# Sequence variants of a minibinder against a Mop domain-containing protein

The target was a Mop domain-containing protein: MVMSDRPVHPYRIGEAASMLGVSADTMRRWVDAGRLPAMRDEHGHRIIAGAELAAFARELARPENGEVEGRSSARNRFPGIVTAVVLGDVAAQVEIQAGPFRVVSLISRDSAEELGLVPGAPATAVIKSTNVVVERR

The starting design was a 68-residue minibinder: SILMVKKIKGPKVEQELTLDENGVISWTLKAPGWIVVVSDLEKPKDKEKAFEELAAMIERAAEEINNQ

Computed backbone of the complex, before any changes:
């Protein structure tokens, strides 16, 4: 293995916007306002270094001022709406749409009933860190 | 140790459901357009019946995905 430069994950404005779930106009305004550093590639296109985009994404996700650090864990929480419930006698399958993400959970029938999970109900999918699988392209 | 296992492998979806000796049912799914999901259900009232019901539910979901 040749040790040279570390990988840089450059993103065009449109790609960065897609990664953060905002419009290209919104991303452009952020760059123009200096909230997010950008540079130009060899063809003059604006690009954002992956490390800078990651730091910015973390700042966007910060809770409001006044929240106590460590009092709340917002990690791996996906607020959404229940779109389907399949009930068995003792088990249940619950589908939640959380923004663009379709999340499915297998729980007990008792839990589904206690939580009032029916199509249209608000529900938050919460995923244990150890249950998150990471794939890389 | 694993008491029961159901594996579904198709052209578009791979799933595995397991029941261990502690009564934990675990489920993994990999399919295009889905977030990879790992789910645990601990100590259901009737663990074998819960496993059978969940196996049927994930089998139907696999048929839907494979028929898209």
């Amino acid at each position: 293995m040749v040790m040279s430069d570390r990988p840089v994950h450059p993103y065009r404005i449109g790609e960065a916007a897609s990664m953060l779930g905002v419009s290209a106009d919104t991303m452009r305004r952020w760059v123009d306002a200096g909230r997010l550093p950008a540079m130009r590639d060899e063809h003059g296109h604006r690009i954002i270094a992956g490390a800078e985009l990651a730091a910015f994404a973390r700042e966007l996700a910060r809770p409001e001022n006044g929240e106590v650090e460590g009092r709340s864990s917002a990690r791996n929480r996906f607020p959404g709406i229940v779109t389907a419930v399949v009930l068995g006698d003792v088990a249940a399958q619950v589908e939640i749409q959380a923004g663009p993400f379709r999340v499915v959970s297998l729980i007990s029938r008792d839990s589904a009933e206690e939580l009032g999970l029916v199509p249209g109900a608000p529900a938050t999918a919460v995923i244990k860190s150890t249950n998150v699988v990471v794939e890389r392209r | 140790s694993i008491l029961m296992v159901k594996k579904i492998k198709g052209p578009k979806v791979e799933q595995e459901l397991t029941l261990d000796e502690n009564g934990v049912i675990s489920w993994t799914l990999k399919a295009p357009g889905w977030i990879v999901v790992v789910s645990d259900l601990e100590k259901p009232k009737d663990k074998e019946k819960a496993f059978e019901e969940l196996a049927a539910m994930i089998e139907r979901a696999a048929e839907e995905i494979n028929n898209q």

All structures, and the effect of every mutation, were inferred from computational predictions rather than measured.

(1) The first round introduced A61L into the binder's helix, where Ala61 made no consistent contact with the target. The variant was predicted to bind far better and became the baseline. Leu61 packed against target Val104, suggesting that it reached a hydrophobic patch inaccessible to alanine. Binder Met57 and Ile58 also gained contacts with target Leu87 and Leu106, respectively.

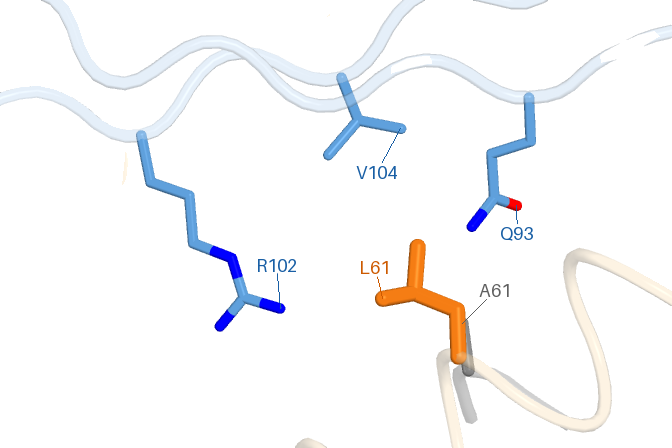
A61L is shown with the old side chain in gray, the new one in orange, and target Gln93, Arg102 and Val104 in blue. These views use one predicted model apiece and draw its polar contacts as dashes; the description keeps to bonds found in a majority of the models.

(2) V36I and K49N altered Val36 in the binder's fourth strand, which lay against target Val133, and helical Lys49, which packed against target Asp89 and Val90 and formed a salt bridge with the aspartate. Predicted binding worsened, and neither mutation was kept. Ile36 had no stable partner and Asn49 only grazed the target loop, so lost packing at either site may have been responsible.

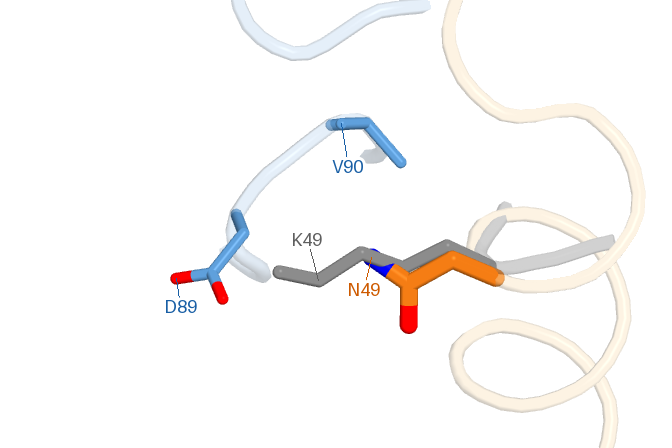
K49N beside target Asp89 and Val90.

(3) W34D was paired with M57L. Trp34, in the fourth strand, had rested on target Arg102 and Val104, and helical Met57 on target Val86, Leu87, Ala92 and Gln93. The pair was predicted to bind worse and was discarded. Asp34 touched target Phe101 and made a backbone hydrogen bond with Arg102, while Leu57 retained only Val86 and Gln93. New backbone bonds along the strand apparently could not offset the lost side-chain packing.

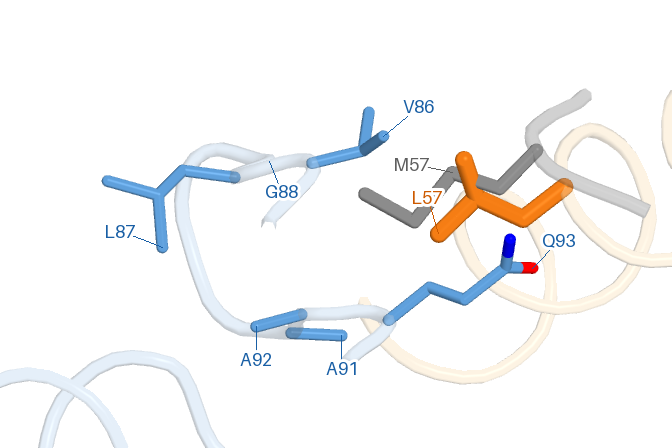
M57L among target Val86, Leu87, Ala92 and Gln93.

(4) A50G and E53D both fell in the helix. Ala50 had brushed target Val90 and Ala91, whereas Glu53 packed against target Gly88 and Asp89 and hydrogen-bonded to the backbone from Asp89 to Ala91. This variant was predicted to bind far worse and was dropped. It could not be placed reliably on the target. Aspartate may have been too short for those bonds, or glycine may have destabilized the helix.

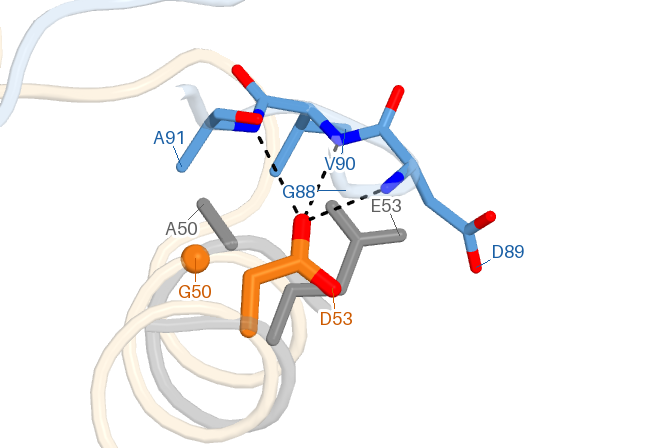
E53D and A50G with target Gly88, Asp89, Val90 and Ala91.

(5) V38L and L61R replaced Val38, a fourth-strand residue touching target Asn131, and Leu61, the partner of target Val104. Binding was predicted to be worse, so the baseline stood. Leu38 reached target Leu106 and bonded through its backbone to Asn131. Arg61 exchanged Val104 for a hydrogen bond to target Gln93 and a salt bridge with Glu95, polar contacts that perhaps did not repay the loss of hydrophobic burial.

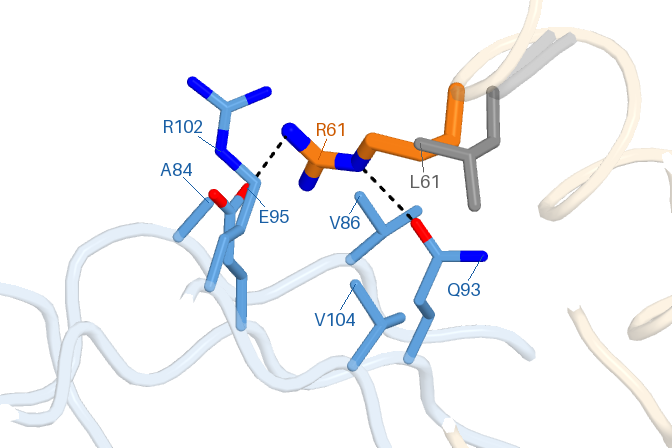
L61R near target Gln93, Glu95 and Val104.

(6) This round combined L41V, at a loop residue packed against target Ile107, with A50S, at the edge of target Val90 and Ala91. The variant was predicted to bind about as well as the baseline and was not adopted. Val41 lost steady contact, Ser50 remained peripheral, and binder Lys30 gained packing against target Glu135. The leucine's contact therefore seemed dispensable here.

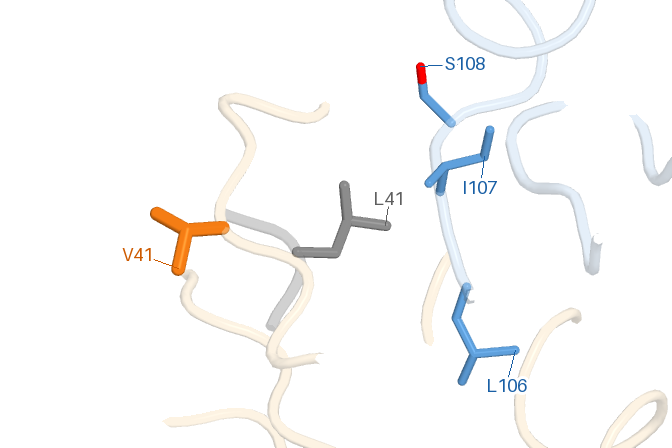
L41V alongside target Leu106, Ile107 and Ser108.

(7) D40N and M57W changed loop residue Asp40, which lightly touched target Asn131, and Met57, seated against target Val86, Leu87, Ala92 and Gln93. Predicted binding was far worse, and the pair was rejected. No dependable bound arrangement emerged. Tryptophan's bulk was a plausible cause, although this round could not separate the mutations.

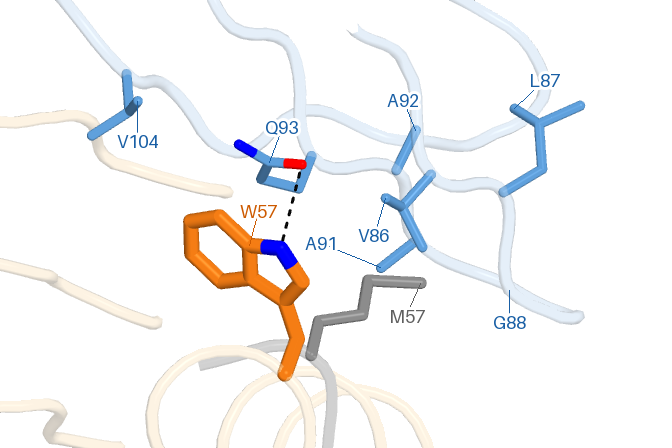
M57W with target Val86, Leu87, Ala91, Ala92 and Gln93.

(8) M57W was then made alone, replacing the methionine at that same target patch. It too was predicted to bind far worse and was discarded. The complex again could not be modelled with confidence, showing that this mutation sufficed. A rigid indole probably could not fit where flexible methionine had.

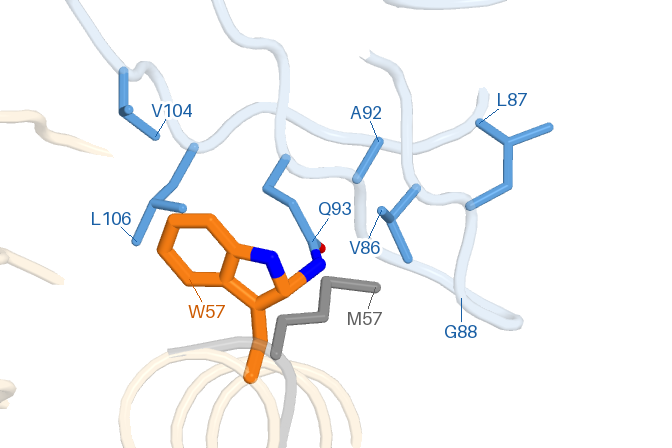
M57W with target Val86, Gln93, Val104 and Leu106.

(9) I58F put an aromatic ring in place of helical Ile58, which contacted target Leu106. The variant, predicted to bind far worse, was set aside. Phe58 still met Leu106, but binder Val36 and Val38 lost their packing against target Val133 and Asn131. The ring may have displaced the binder's fourth strand.

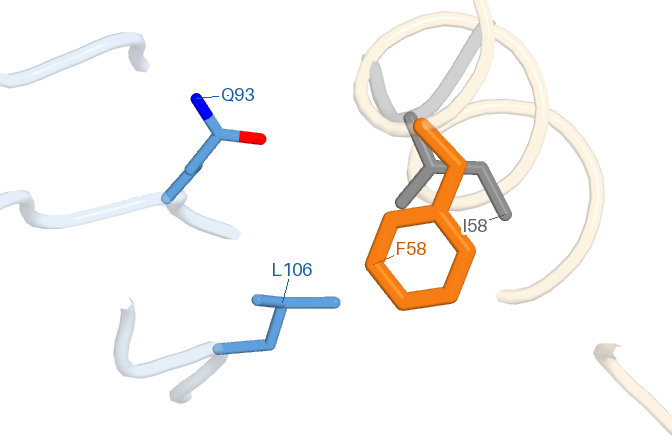
I58F near target Gln93 and Leu106.

(10) V36I, on its own, enlarged the strand residue lying against target Val133. Predicted binding was essentially unchanged, and the baseline was retained. Ile36 left Val133 and merely skimmed target Glu135. This tolerance pointed to K49N, alone or in combination, as the liability in round 2.

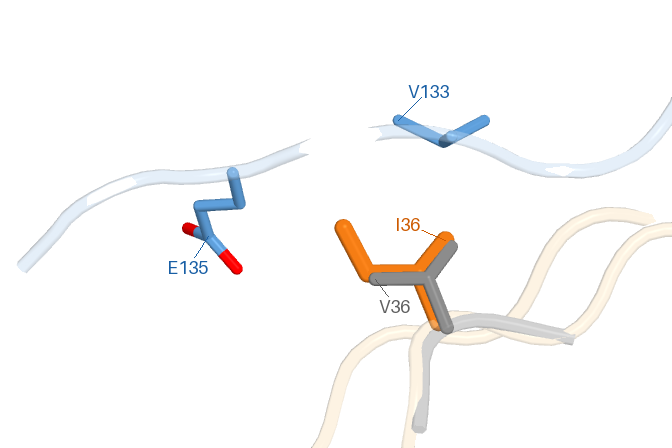
V36I beside target Val133 and Glu135.

(11) D40T removed the charge from the loop residue that grazed target Asn131. The variant was predicted to bind neither better nor worse and was not kept. Thr40 made only a glancing contact with target Leu106, consistent with a minor role for this side chain.

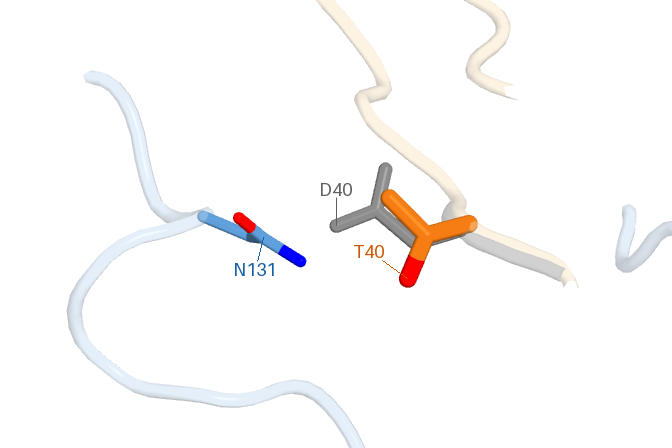
D40T with target Asn131.

(12) I35L and Q68W affected Ile35, packed from the fourth strand against target Phe101, and terminal Gln68, which scarcely reached target Arg102. Expected binding stayed about level, and neither was carried forward. Leu35 shifted to target Phe78 and Val103, Trp68 lay against Arg102, and binder Trp34 gained target Glu95. These contacts did not explain the absence of improvement.

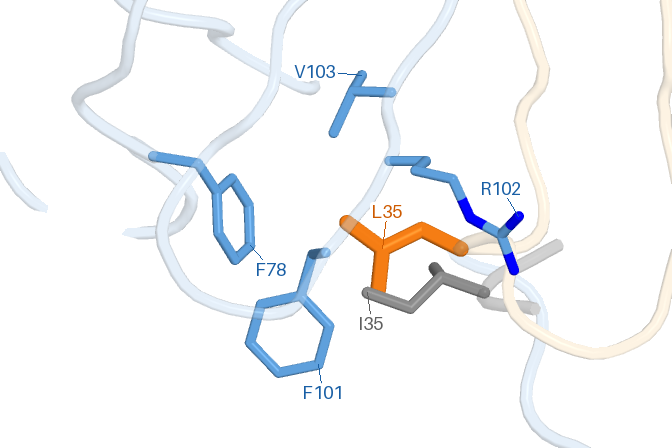
I35L among target Phe78, Phe101, Arg102 and Val103.

(13) W34Y and P44V replaced Trp34, which covered target Arg102 and Val104, and loop residue Pro44, which had no lasting target contact. The pair was predicted to bind far better and became the baseline. Tyr34 preserved the packing and added a hydrogen bond to Arg102, while Val44 engaged target Val90 and Ser108. Binder Gly33 and Ile35 gained backbone bonds to Arg102, although packing against target Val133 and Asn131 and a salt bridge to Asp110 disappeared. Closer strand pairing and the new loop contacts may both have helped, but neither mutation was tested alone.

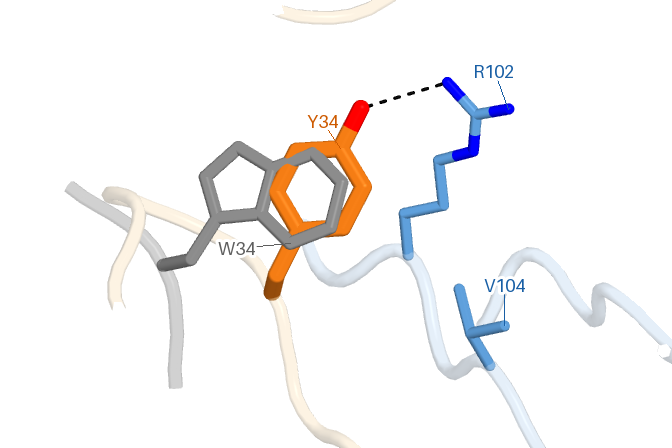
W34Y beside target Arg102 and Val104.

(14) V36G and L54M altered Val36, by then only brushing target Val104, and helical Leu54, packed against target Ala91 and Leu106. This variant was predicted to bind better, and both mutations entered the baseline. The new residues kept the same partners. Elsewhere, binder Asp40 gained packing against target Ile107 and a backbone bond with Ser108, Met57 traded target Leu87 for Ala91, and Val44 lost target Val90. A small reseating of the binder, attributable to either mutation, may explain the gain.

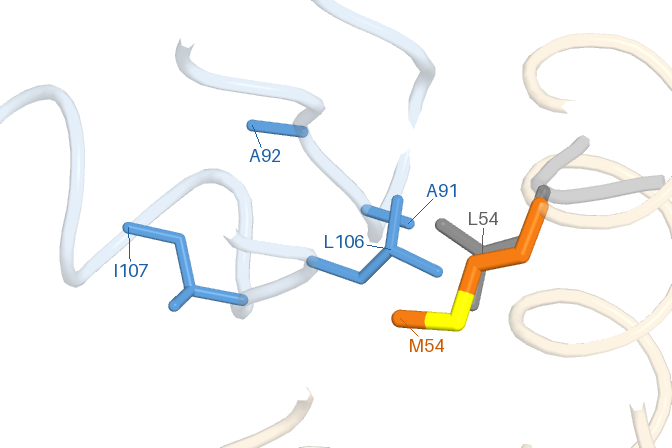
L54M among target Ala91, Ala92, Leu106 and Ile107.

(15) K49L and I58V changed the helical lysine that contacted target Asp89 and Val90 and the isoleucine resting on target Leu106. Predicted binding hardly moved, leaving the baseline in place. Leu49 lost the salt bridge but still packed against Val90, and Val58 retained Leu106. Taken with round 2, this suggested that packing mattered more than charge at position 49.

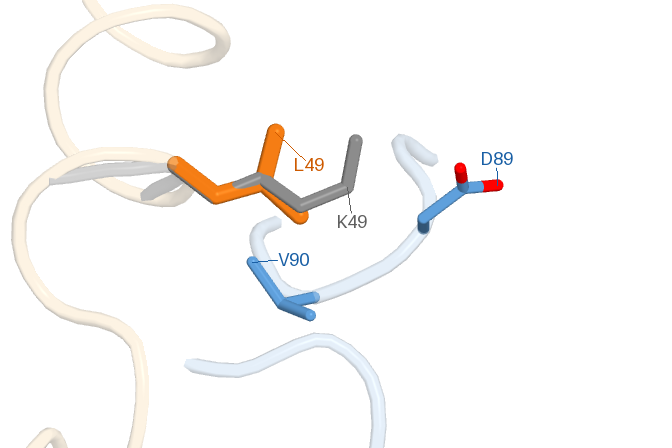
K49L beside target Asp89 and Val90.

(16) L17M lay in the binder's second strand, where Leu17 marginally contacted target Leu106. The variant was predicted to bind comparably and was not retained. Met17 stayed at the margin, which probably explained the tolerance, although binder Ile58 lost its packing against Leu106.

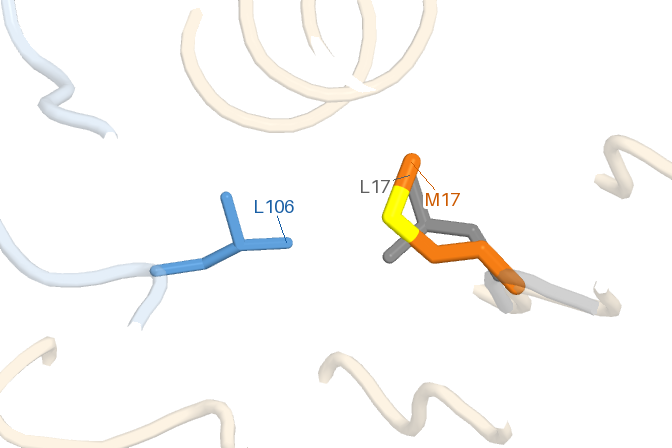
L17M near target Leu106.

(17) W27Y and E48K replaced third-strand Trp27, which spanned target Val104 and Leu106, and helical Glu48, which had no regular target partner. Predicted binding was much the same, so the baseline held. Tyr27 kept only Leu106, and Lys48 remained unengaged. Binder Met57 regained target Leu87 while Asp40 lost its bond to the backbone of target Ser108, changes that may have been minor or mutually offsetting.

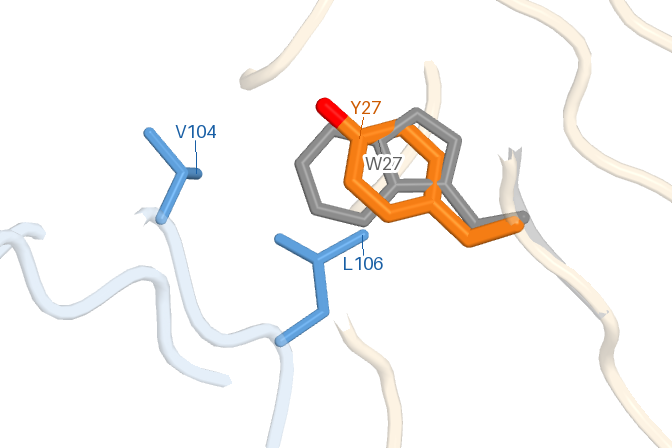
W27Y with target Val104 and Leu106.

The best design came from round 14 and carried W34Y, V36G, P44V, L54M and A61L. It was predicted to bind far better than the start, with a confidently modelled interface.

Final sequence: SILMVKKIKGPKVEQELTLDENGVISWTLKAPGYIGVVSDLEKVKDKEKAFEEMAAMIERLAEEINNQ

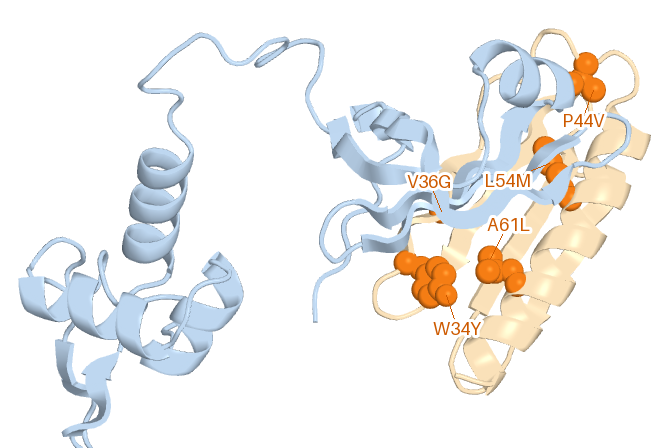
The final complex, with the target in pale blue, the binder in pale orange, and side chains that differ from the start as orange spheres.

Overall, the predictions favored a binder whose backbone, across residues 33 to 40, paired with the target strand from Arg102 to Ser108, with hydrophobic side chains covering target Val104 and Leu106. That cover came chiefly from leucine at binder position 61, an aromatic residue at 27, methionine at 54 and isoleucine or valine at 58. Tyrosine at 34, able both to pack and to hydrogen-bond with target Arg102, was favored jointly with valine at 44, as was Met54 with glycine at 36.

Against target Val86 to Gln93, the predictions preferred flexible methionine at binder position 57, glutamate at 53 to reach the loop backbone, and a residue at 49 able to pack against Val90. They argued against large aromatics at 57 or 58. Less certainly, because each came with another mutation, they also disfavored aspartate at 34 or 53, asparagine at 49, glycine at 50, leucine at 57 and arginine at 61.